# Reshaping a minibinder for adenosylcobinamide kinase

Adenosylcobinamide kinase is an enzyme of vitamin B12 biosynthesis. Our target comes from Salipaludibacillus, and the sequence may cover just one domain.

Target sequence: MIVFISGGARSGKSRFAEAMTCDCYDESRRQGSGGKLIYVATARHTDLEMTERINRHRHERDEAWQTVEEPLDLLATVMTAGDGDVILIDCLTVWLNNRLFASNWNGENALLHELSEIMSQVDMKKLQLIFVSNDVNEGIPVDNELVTSYIATLERVHRFVVSQADHVYQVVAGIPIQWKGEGT

Starting binder, 63 residues: MTREEIEEKVKELFKALFKQYGLYEISFEEALEFFLKQIKEFKTYEEVVKALLIFIIKLLSLQ

Backbone model:
Amino acid sequence: MIVFISGGARSGKSRFAEAMTCDCYDESRRQGSGGKLIYVATARHTDLEMTERINRHRHERDEAWQTVEEPLDLLATVMTAGDGDVILIDCLTVWLNNRLFASNWNGENALLHELSEIMSQVDMKKLQLIFVSNDVNEGIPVDNELVTSYIATLERVHRFVVSQADHVYQVVAGIPIQWKGEGT
Amino acid sequence: MTREEIEEKVKELFKALFKQYGLYEISFEEALEFFLKQIKEFKTYEEVVKALLIFIIKLLSLQ
């Protein structure tokens, strides 16, 4: 199962995604799954410390979560997943940012191919994969070709993940709006 | 551009960003201070704009 969750800054998208991922995990365990509950942070530890200091916000997770820091290679992380694992990827926006400025950036087609391979792991391992992304639909107030390229690539990533998702949500002011699929 | 001109332009872009995305709950001064420190050794506005994109995306996404 693949879920895509988007929202703007301060939308409550992360809280909604964590709650939904926990519900998916609890349901899978009731059905006899031995899978793990995994949080994949695409932000580096140094980025999280900066954000917590600036936002004066602390984020705590239940001890049931296994946390993985993976800023670059989501495919390798998903390939190490066990059958029936329930995985929250937080978030695609930061992941693309990290990848675009990595020394081994190989273009957006290579990135989308990696996402396609991630999706094939969902079927093979019967994973539940929940993606979080930020809604940057107003753009960034910088007139620059690099900024334009980032937004265009992010839109392609979002279109691809939405095309593969069973469920799509947008969180607006703490309220989840379902755009694709039946209720989870 | 002089270093002072670069920093003034960055401050203006931070103000526009914080207004556009409603980031008033974030410490504007701490965010700006962190960013200016990160770019201390950069010599061109083009280098600064690249760093700004990286920083702003992380700031917006981690809320």

The site on the target includes helical stretches from Asp47 to Ile54, Thr93 to Phe101 and Leu146 to Ile151, along with loops around Arg10 and Pro141. Every structure and binding outcome here is computed, and nothing has been measured.

Each candidate is built from the parent sequence, meaning the best design so far, and compared with it. Substituted residues always belong to the binder, and the partners they touch to the target.

1. What happens with Phe34 to Tyr and Ile57 to Glu? Phe34 lies against Met50, Arg53 and Ile54, while Ile57, in the binder's third helix, meets Thr93, Asn97, Ile140 and Tyr150. The pair is predicted to be damaging, and the parent stays. The complex is too uncertain to read new contacts from, though burying a charge at 57 is a plausible cost.

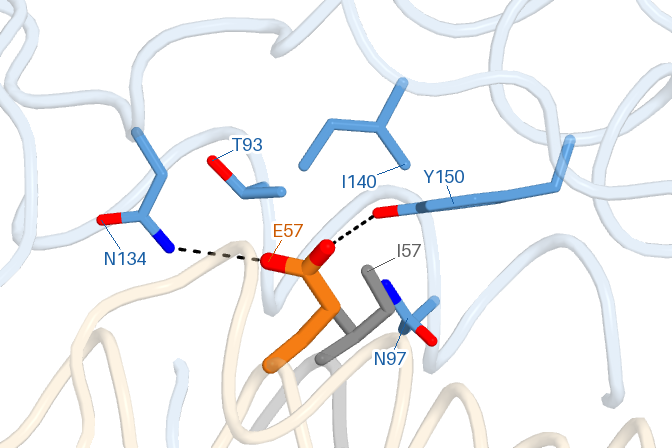
Ile57 to Glu near Thr93, Asn97 and Tyr150, with the old side chain gray, the new one orange and target residues blue. Only one of the repeated predictions is pictured each time, with dashes for its possible hydrogen bonds; the discussion ignores those that don't recur across predictions.

2. How do Ala16 to Gln and Lys58 to Leu fare? Ala16, in the first helix, touches Pro141, and Lys58 forms a salt bridge with Asp47 but sits near the positive Arg44. Predicted affinity rises sharply, and this becomes the parent sequence. Gln16 hydrogen-bonds to the backbone of Pro141, and Leu58 rests on Asp47 and Thr51. The new bond, snugger packing and relief from repulsion may all contribute.

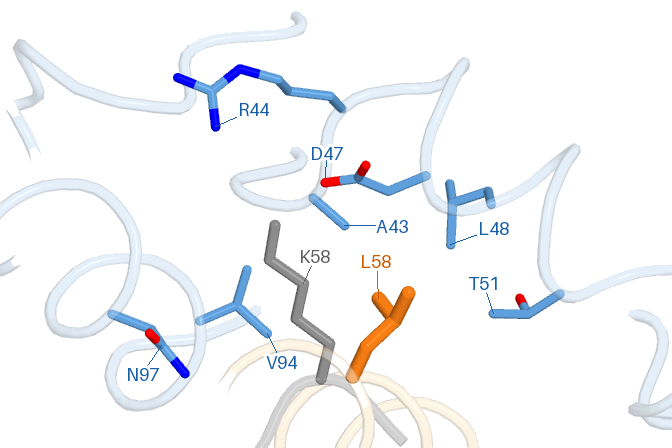
Lys58 to Leu beside the target's Arg44, Asp47 and Thr51.

3. What about Ile57 to Ala with Gln63 to Gly? Ile57 now contacts Thr93, Val94 and Tyr150, and the terminal Gln63 touches Ala9 and bonds backbone to backbone with Arg10. The modelled interaction gets weaker, so neither is kept. Ala57 no longer reaches Tyr150, and Gly63 bonds instead with the backbone of Gly12, Lys13 and Ser14. Lost nonpolar packing may be responsible.

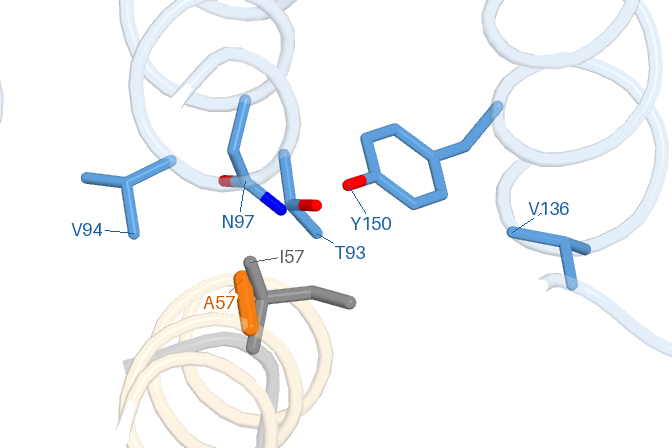
Ile57 to Ala among the target's Thr93, Val94 and Tyr150.

4. Where do Tyr21 to Phe and Leu60 to Ser lead? Tyr21 leans on Val136 and hydrogen-bonds to its backbone, while Leu60 sits against Ala9 and Asn134. The pair is predicted to be tolerated, with no clear gain, and the parent stands. Phe21 keeps the packing without the bond, and Ser60 hydrogen-bonds with Asn134 and, through its backbone, Lys13. These new bonds may offset the losses.

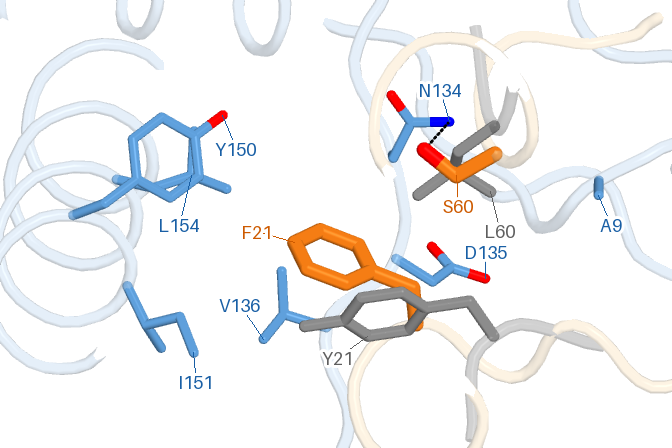
Leu60 to Ser and Tyr21 to Phe near the target's Ala9, Asn134 and Val136.

5. What comes of Gln20 to Lys with Gln63 to Gly? Gln20 hydrogen-bonds to the backbones of Glu138 and Ile140, and Gln63 lies along Ala9 and Arg10. Together they are expected to reduce affinity greatly, and both are dropped. Lys20 retains those backbone bonds, while Gly63 moves to Gly12 and Lys13. The contacts do little to explain so large a loss.

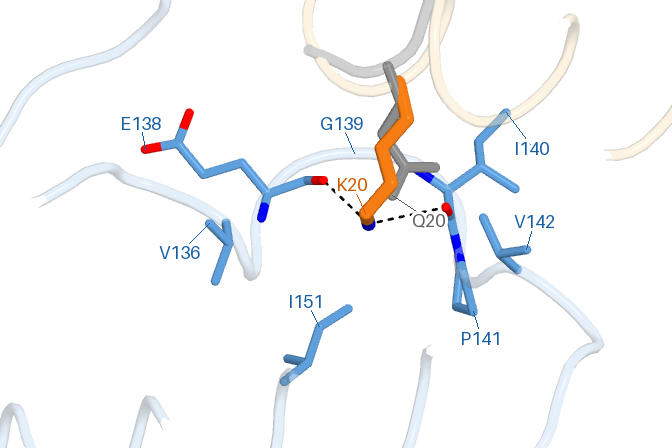
Gln20 to Lys beside the target's Glu138, Gly139 and Ile140.

6. How does the binder respond to Leu17 to Trp and Leu53 to Ile? Leu17 only grazes Val142 and Val147, whereas Leu53 nestles against Phe101 and Tyr150, its backbone bonding to Asn97. Predicted affinity falls steeply, leaving the parent in place. The binder shifts, with Trp17 reaching Gly139 and Pro141, and Ile53 facing Val142, Leu146 and Val147. Either the bulky ring or the altered branching could pull position 53 from its aromatic partners.

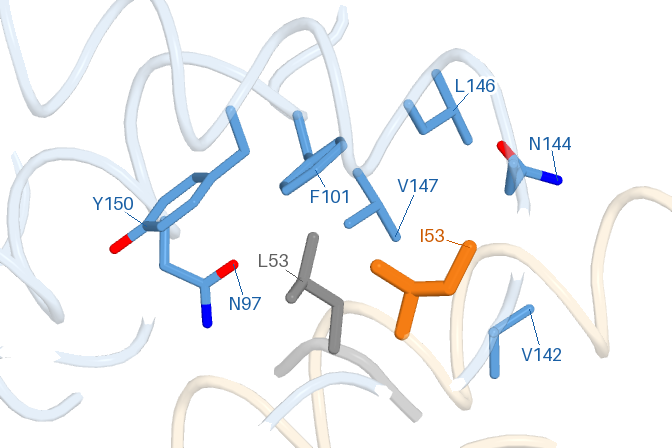
Leu53 to Ile near the target's Phe101, Leu146, Val147 and Tyr150.

7. What do Glu30 to Asp and Ile54 to Lys do? Glu30, in the second helix, has no consistent partner, and the binder's Ile54 touches Phe101. The pair is predicted to be advantageous and becomes the new parent sequence. Lys54 forms a salt bridge with Asp47, although Arg44 is close, and Asp30 merely brushes the target's Ile54. The bridge is the likelier cause, but the two substitutions are not separated.

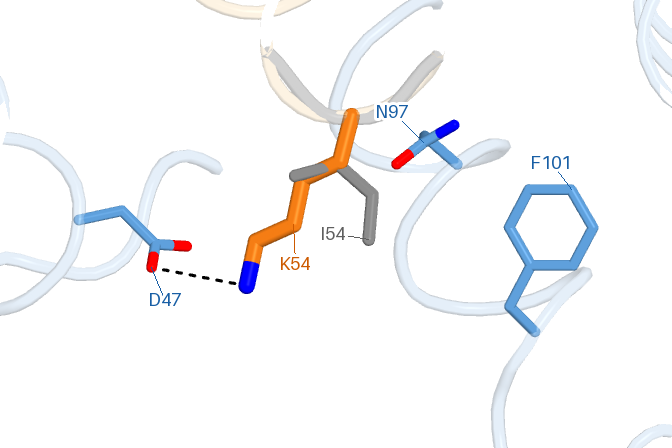
The binder's Ile54 to Lys, with the target's Asp47, Asn97 and Phe101.

8. What follows from Leu58 to Lys and Ser61 to Met? Leu58 covers Asp47 and Thr51, and Ser61 only skims Cys91, Val94 and Asn134. The modelled interaction gets much weaker, and neither carries forward. Met61 reaches Ala43, Cys91 and Val94, but Lys58 turns to Met50 and the binder's Lys54 loses its salt bridge. This fits a preference for leucine at 58, though methionine may also crowd the site.

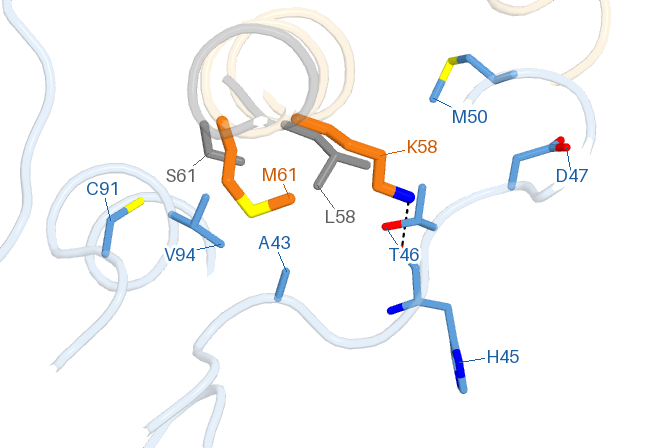
Leu58 to Lys and Ser61 to Met near the target's Asp47, Met50, Cys91 and Val94.

9. How do Phe34 to Leu and Lys54 to Ser compare with the parent? Phe34 spans the target's Met50, Thr51 and Ile54, and Lys54 pairs with Asp47. This candidate is predicted to diminish binding and is set aside. Leu34 slides toward Glu49, Met50 and Arg53, while Ser54 hydrogen-bonds to Asn97. That bond probably cannot replace the salt bridge and the ring's broad packing.

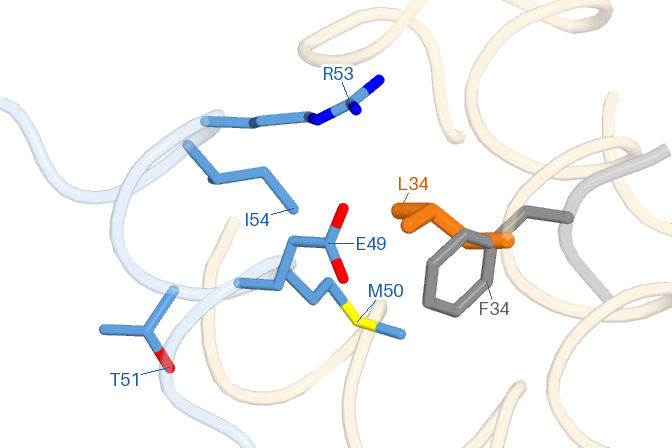
Phe34 to Leu against the target's Glu49, Met50, Arg53 and Ile54.

10. What if Gln20 to Lys joins Leu60 to Ser? Gln20 touches Gly139 and bonds to the Ile140 backbone, and Leu60 meets Ala9 and Asn134. A large fall in affinity is predicted, so the parent remains. Ser60 bonds through its backbone to Lys13, Lys20 reaches in among Val136, Asn137, Ile140, Val142 and Ile151, and the binder's Gln16 and Tyr21 lose their original bonds. Since Ser60 is tolerated in candidate 4, a charge in these largely nonpolar surroundings is the stronger suspect.

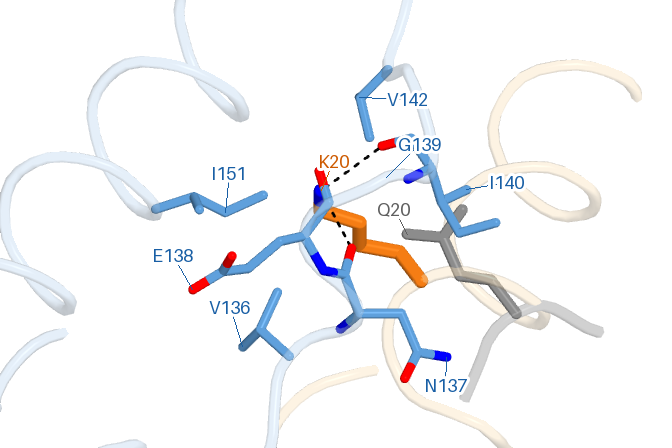
Gln20 to Lys with the target's Val136, Asn137, Ile140, Val142 and Ile151.

11. What is the effect of Lys50 to Arg and Leu58 to Tyr? Lys50 lies across Phe101 and Leu146, and Leu58 across Asp47 and Thr51. The combination is predicted to be very damaging and is discarded. Arg50 keeps the same partners, and Tyr58 hydrogen-bonds to Thr51 and the Asp47 backbone. The binder's Phe34, however, leaves the target's Ile54, suggesting that the larger ring at 58 disturbs nearby packing.

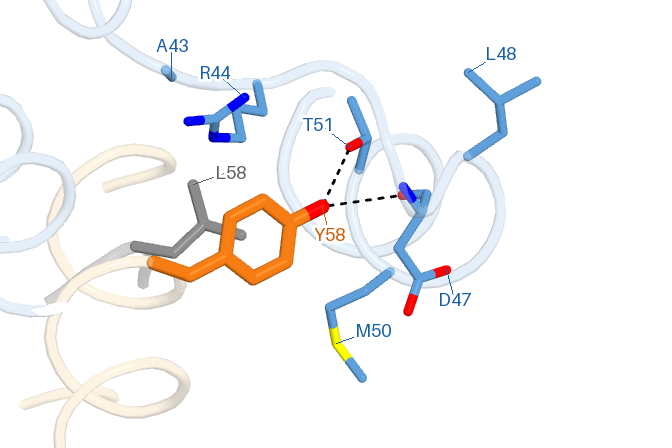
Leu58 to Tyr beside the target's Asp47, Met50 and Thr51.

12. How does Leu60 to Ser combine with Gln63 to Gly? Both original residues touch Ala9, with Leu60 also meeting Asn134 and Gln63 bonding to Arg10. Predicted affinity falls, and the parent is retained. The new residues make backbone bonds, Ser60 with Ala9, Lys13 and Asn134, and Gly63 with Gly12, Lys13 and Ser14. The binder's Leu62 leaves Leu48, so the rearranged tail may sacrifice useful packing.

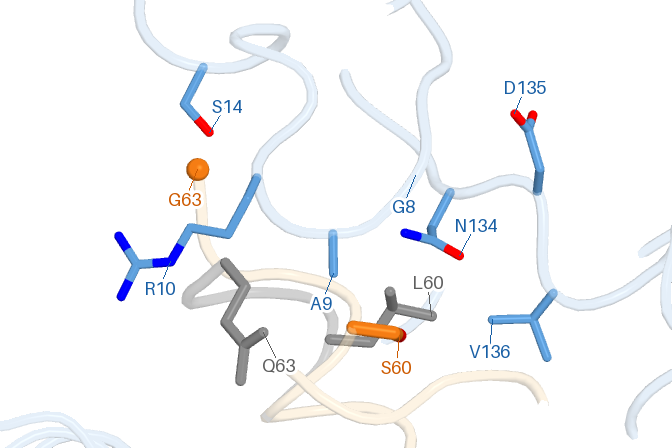
Leu60 to Ser and Gln63 to Gly near the target's Ala9, Arg10, Ser14 and Asn134.

13. What do Glu25 to Arg and Ile57 to Phe bring? Glu25, in a binder loop, rests on Arg10, and Ile57 sits among Thr93, Val94 and Tyr150. They are expected to reduce affinity and are not adopted. Arg25 hydrogen-bonds to His57 but places a positive charge beside Arg10, while Phe57 trades Val94 for Val136. Repulsion, a poorer fit or both could account for the loss.

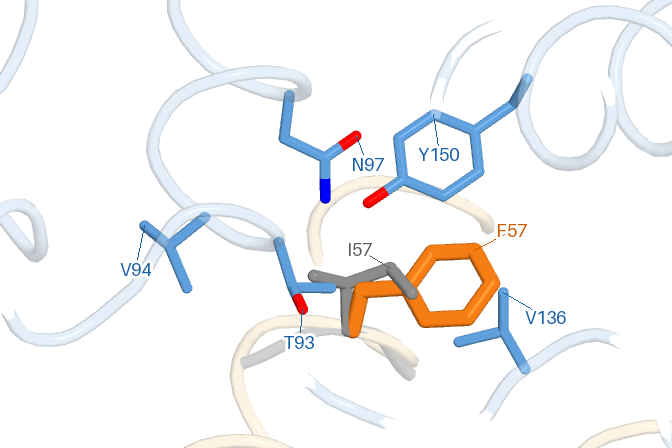
Ile57 to Phe near the target's Thr93, Val94, Val136 and Tyr150.

14. What results from Tyr24 to Pro and Gln63 to Gly? Tyr24, in the same binder loop, lies against Arg10, whose backbone bonds with Gln63. The pair is predicted to diminish binding severely, so the parent holds. Pro24 hardly reaches Arg10, and Gly63 again bonds with Gly12, Lys13 and Ser14. Both substitutions loosen contact with Arg10, and proline may also distort the loop.

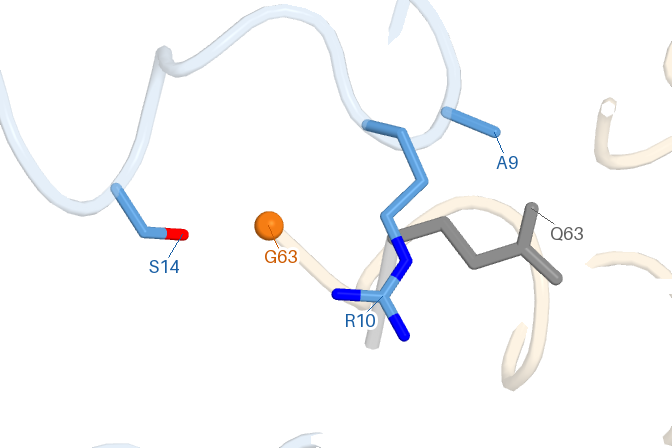
Gln63 to Gly with the target's Ala9, Arg10 and Ser14.

15. How does Gln20 to Lys fare alongside Ile57 to Ala? Gln20 meets Gly139 and Ile140, and Ile57 contacts Thr93, Val94 and Tyr150. The modelled interaction gets far weaker, and neither is kept. Ala57 touches just Asn97, while Lys20 pushes toward Val142 and Ile151, and the binder's Gln16 and Tyr21 lose their original bonds. Every candidate carrying Lys20 shows a large predicted loss, which casts suspicion on the lysine.

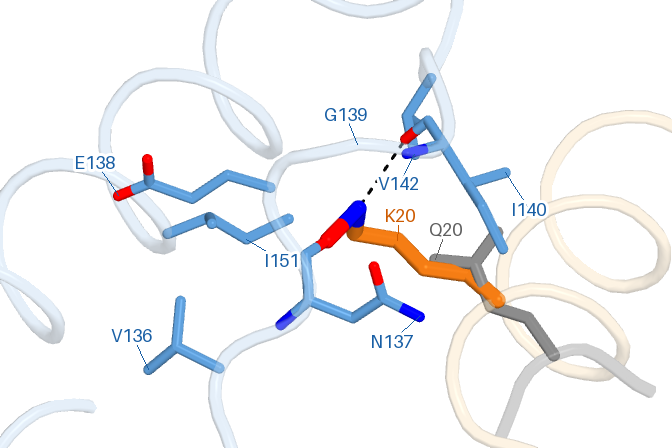
Gln20 to Lys near the target's Asn137, Ile140, Val142 and Ile151.

16. What happens with Leu13 to Tyr and Ile57 to Tyr? Leu13, in the first helix, touches Asn144, and Ile57 occupies its spot by Thr93, Val94 and Tyr150. Predicted affinity drops sharply, and the parent is unchanged. The binder shifts, with Tyr13 on Ile140 and Val142, and Tyr57 exchanging Val94 for Asn134. The binder's Gln16 and Gln20 lose their bonds to Pro141 and Ile140, perhaps because the added bulk displaces their helix.

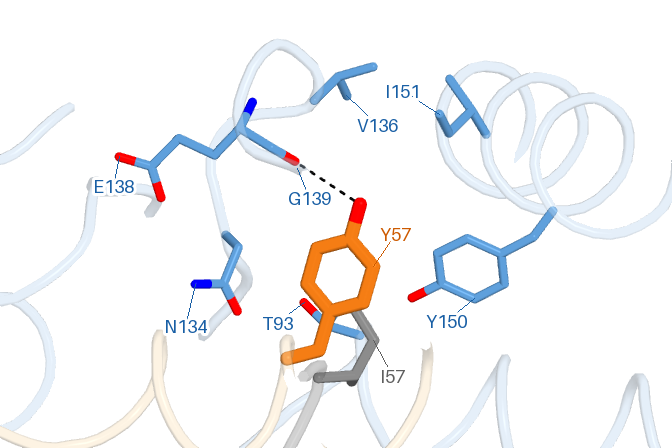
Ile57 to Tyr among the target's Thr93, Asn134 and Tyr150.

The best design overall is candidate 7, carrying Ala16 to Gln, Glu30 to Asp, Ile54 to Lys and Lys58 to Leu. Its interface is modelled with confidence, and its predicted binding is far stronger than that of the starting binder.

Final sequence: MTREEIEEKVKELFKQLFKQYGLYEISFEDALEFFLKQIKEFKTYEEVVKALLKFIILLLSLQ

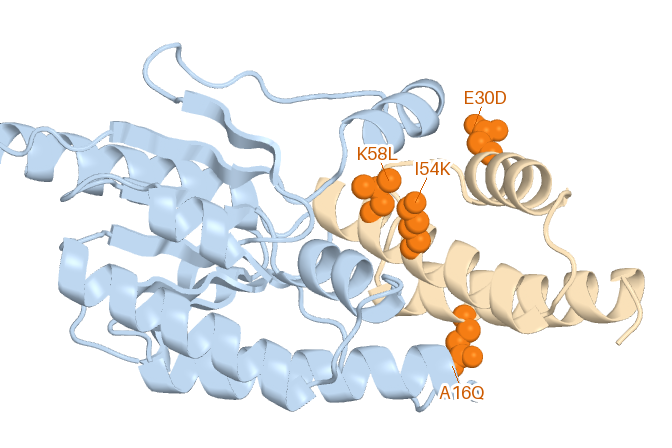
The final complex, with the target pale blue, the binder pale orange and side chains that differ from the start as orange spheres.

So what does this target want? Substitutions always come in pairs here, so individual preferences remain inferences. The predictions favor medium-sized aliphatic side chains along the binder's third helix: Leu53 against the target's Phe101 and Tyr150, Ile57 against Thr93, Val94 and Tyr150, and Leu58 against Asp47 and Thr51. They also favor a lysine at binder position 54 to pair with Asp47, and Phe34 to cover the target's Met50 and Ile54. Neutral glutamines at binder positions 16 and 20 suit the backbone of the target's Ile140 and Pro141, while the binder's Tyr24, Glu25 and Gln63 sit along Arg10.

Binder positions 21 and 60 appear more forgiving, at least when changed together. The predictions discourage lysine at 20 or 58, aromatic rings at 57 or 58, alanine or glutamate at 57, and glycine at 63. Extra hydrogen bonds do not seem to pay when they displace the packing around them.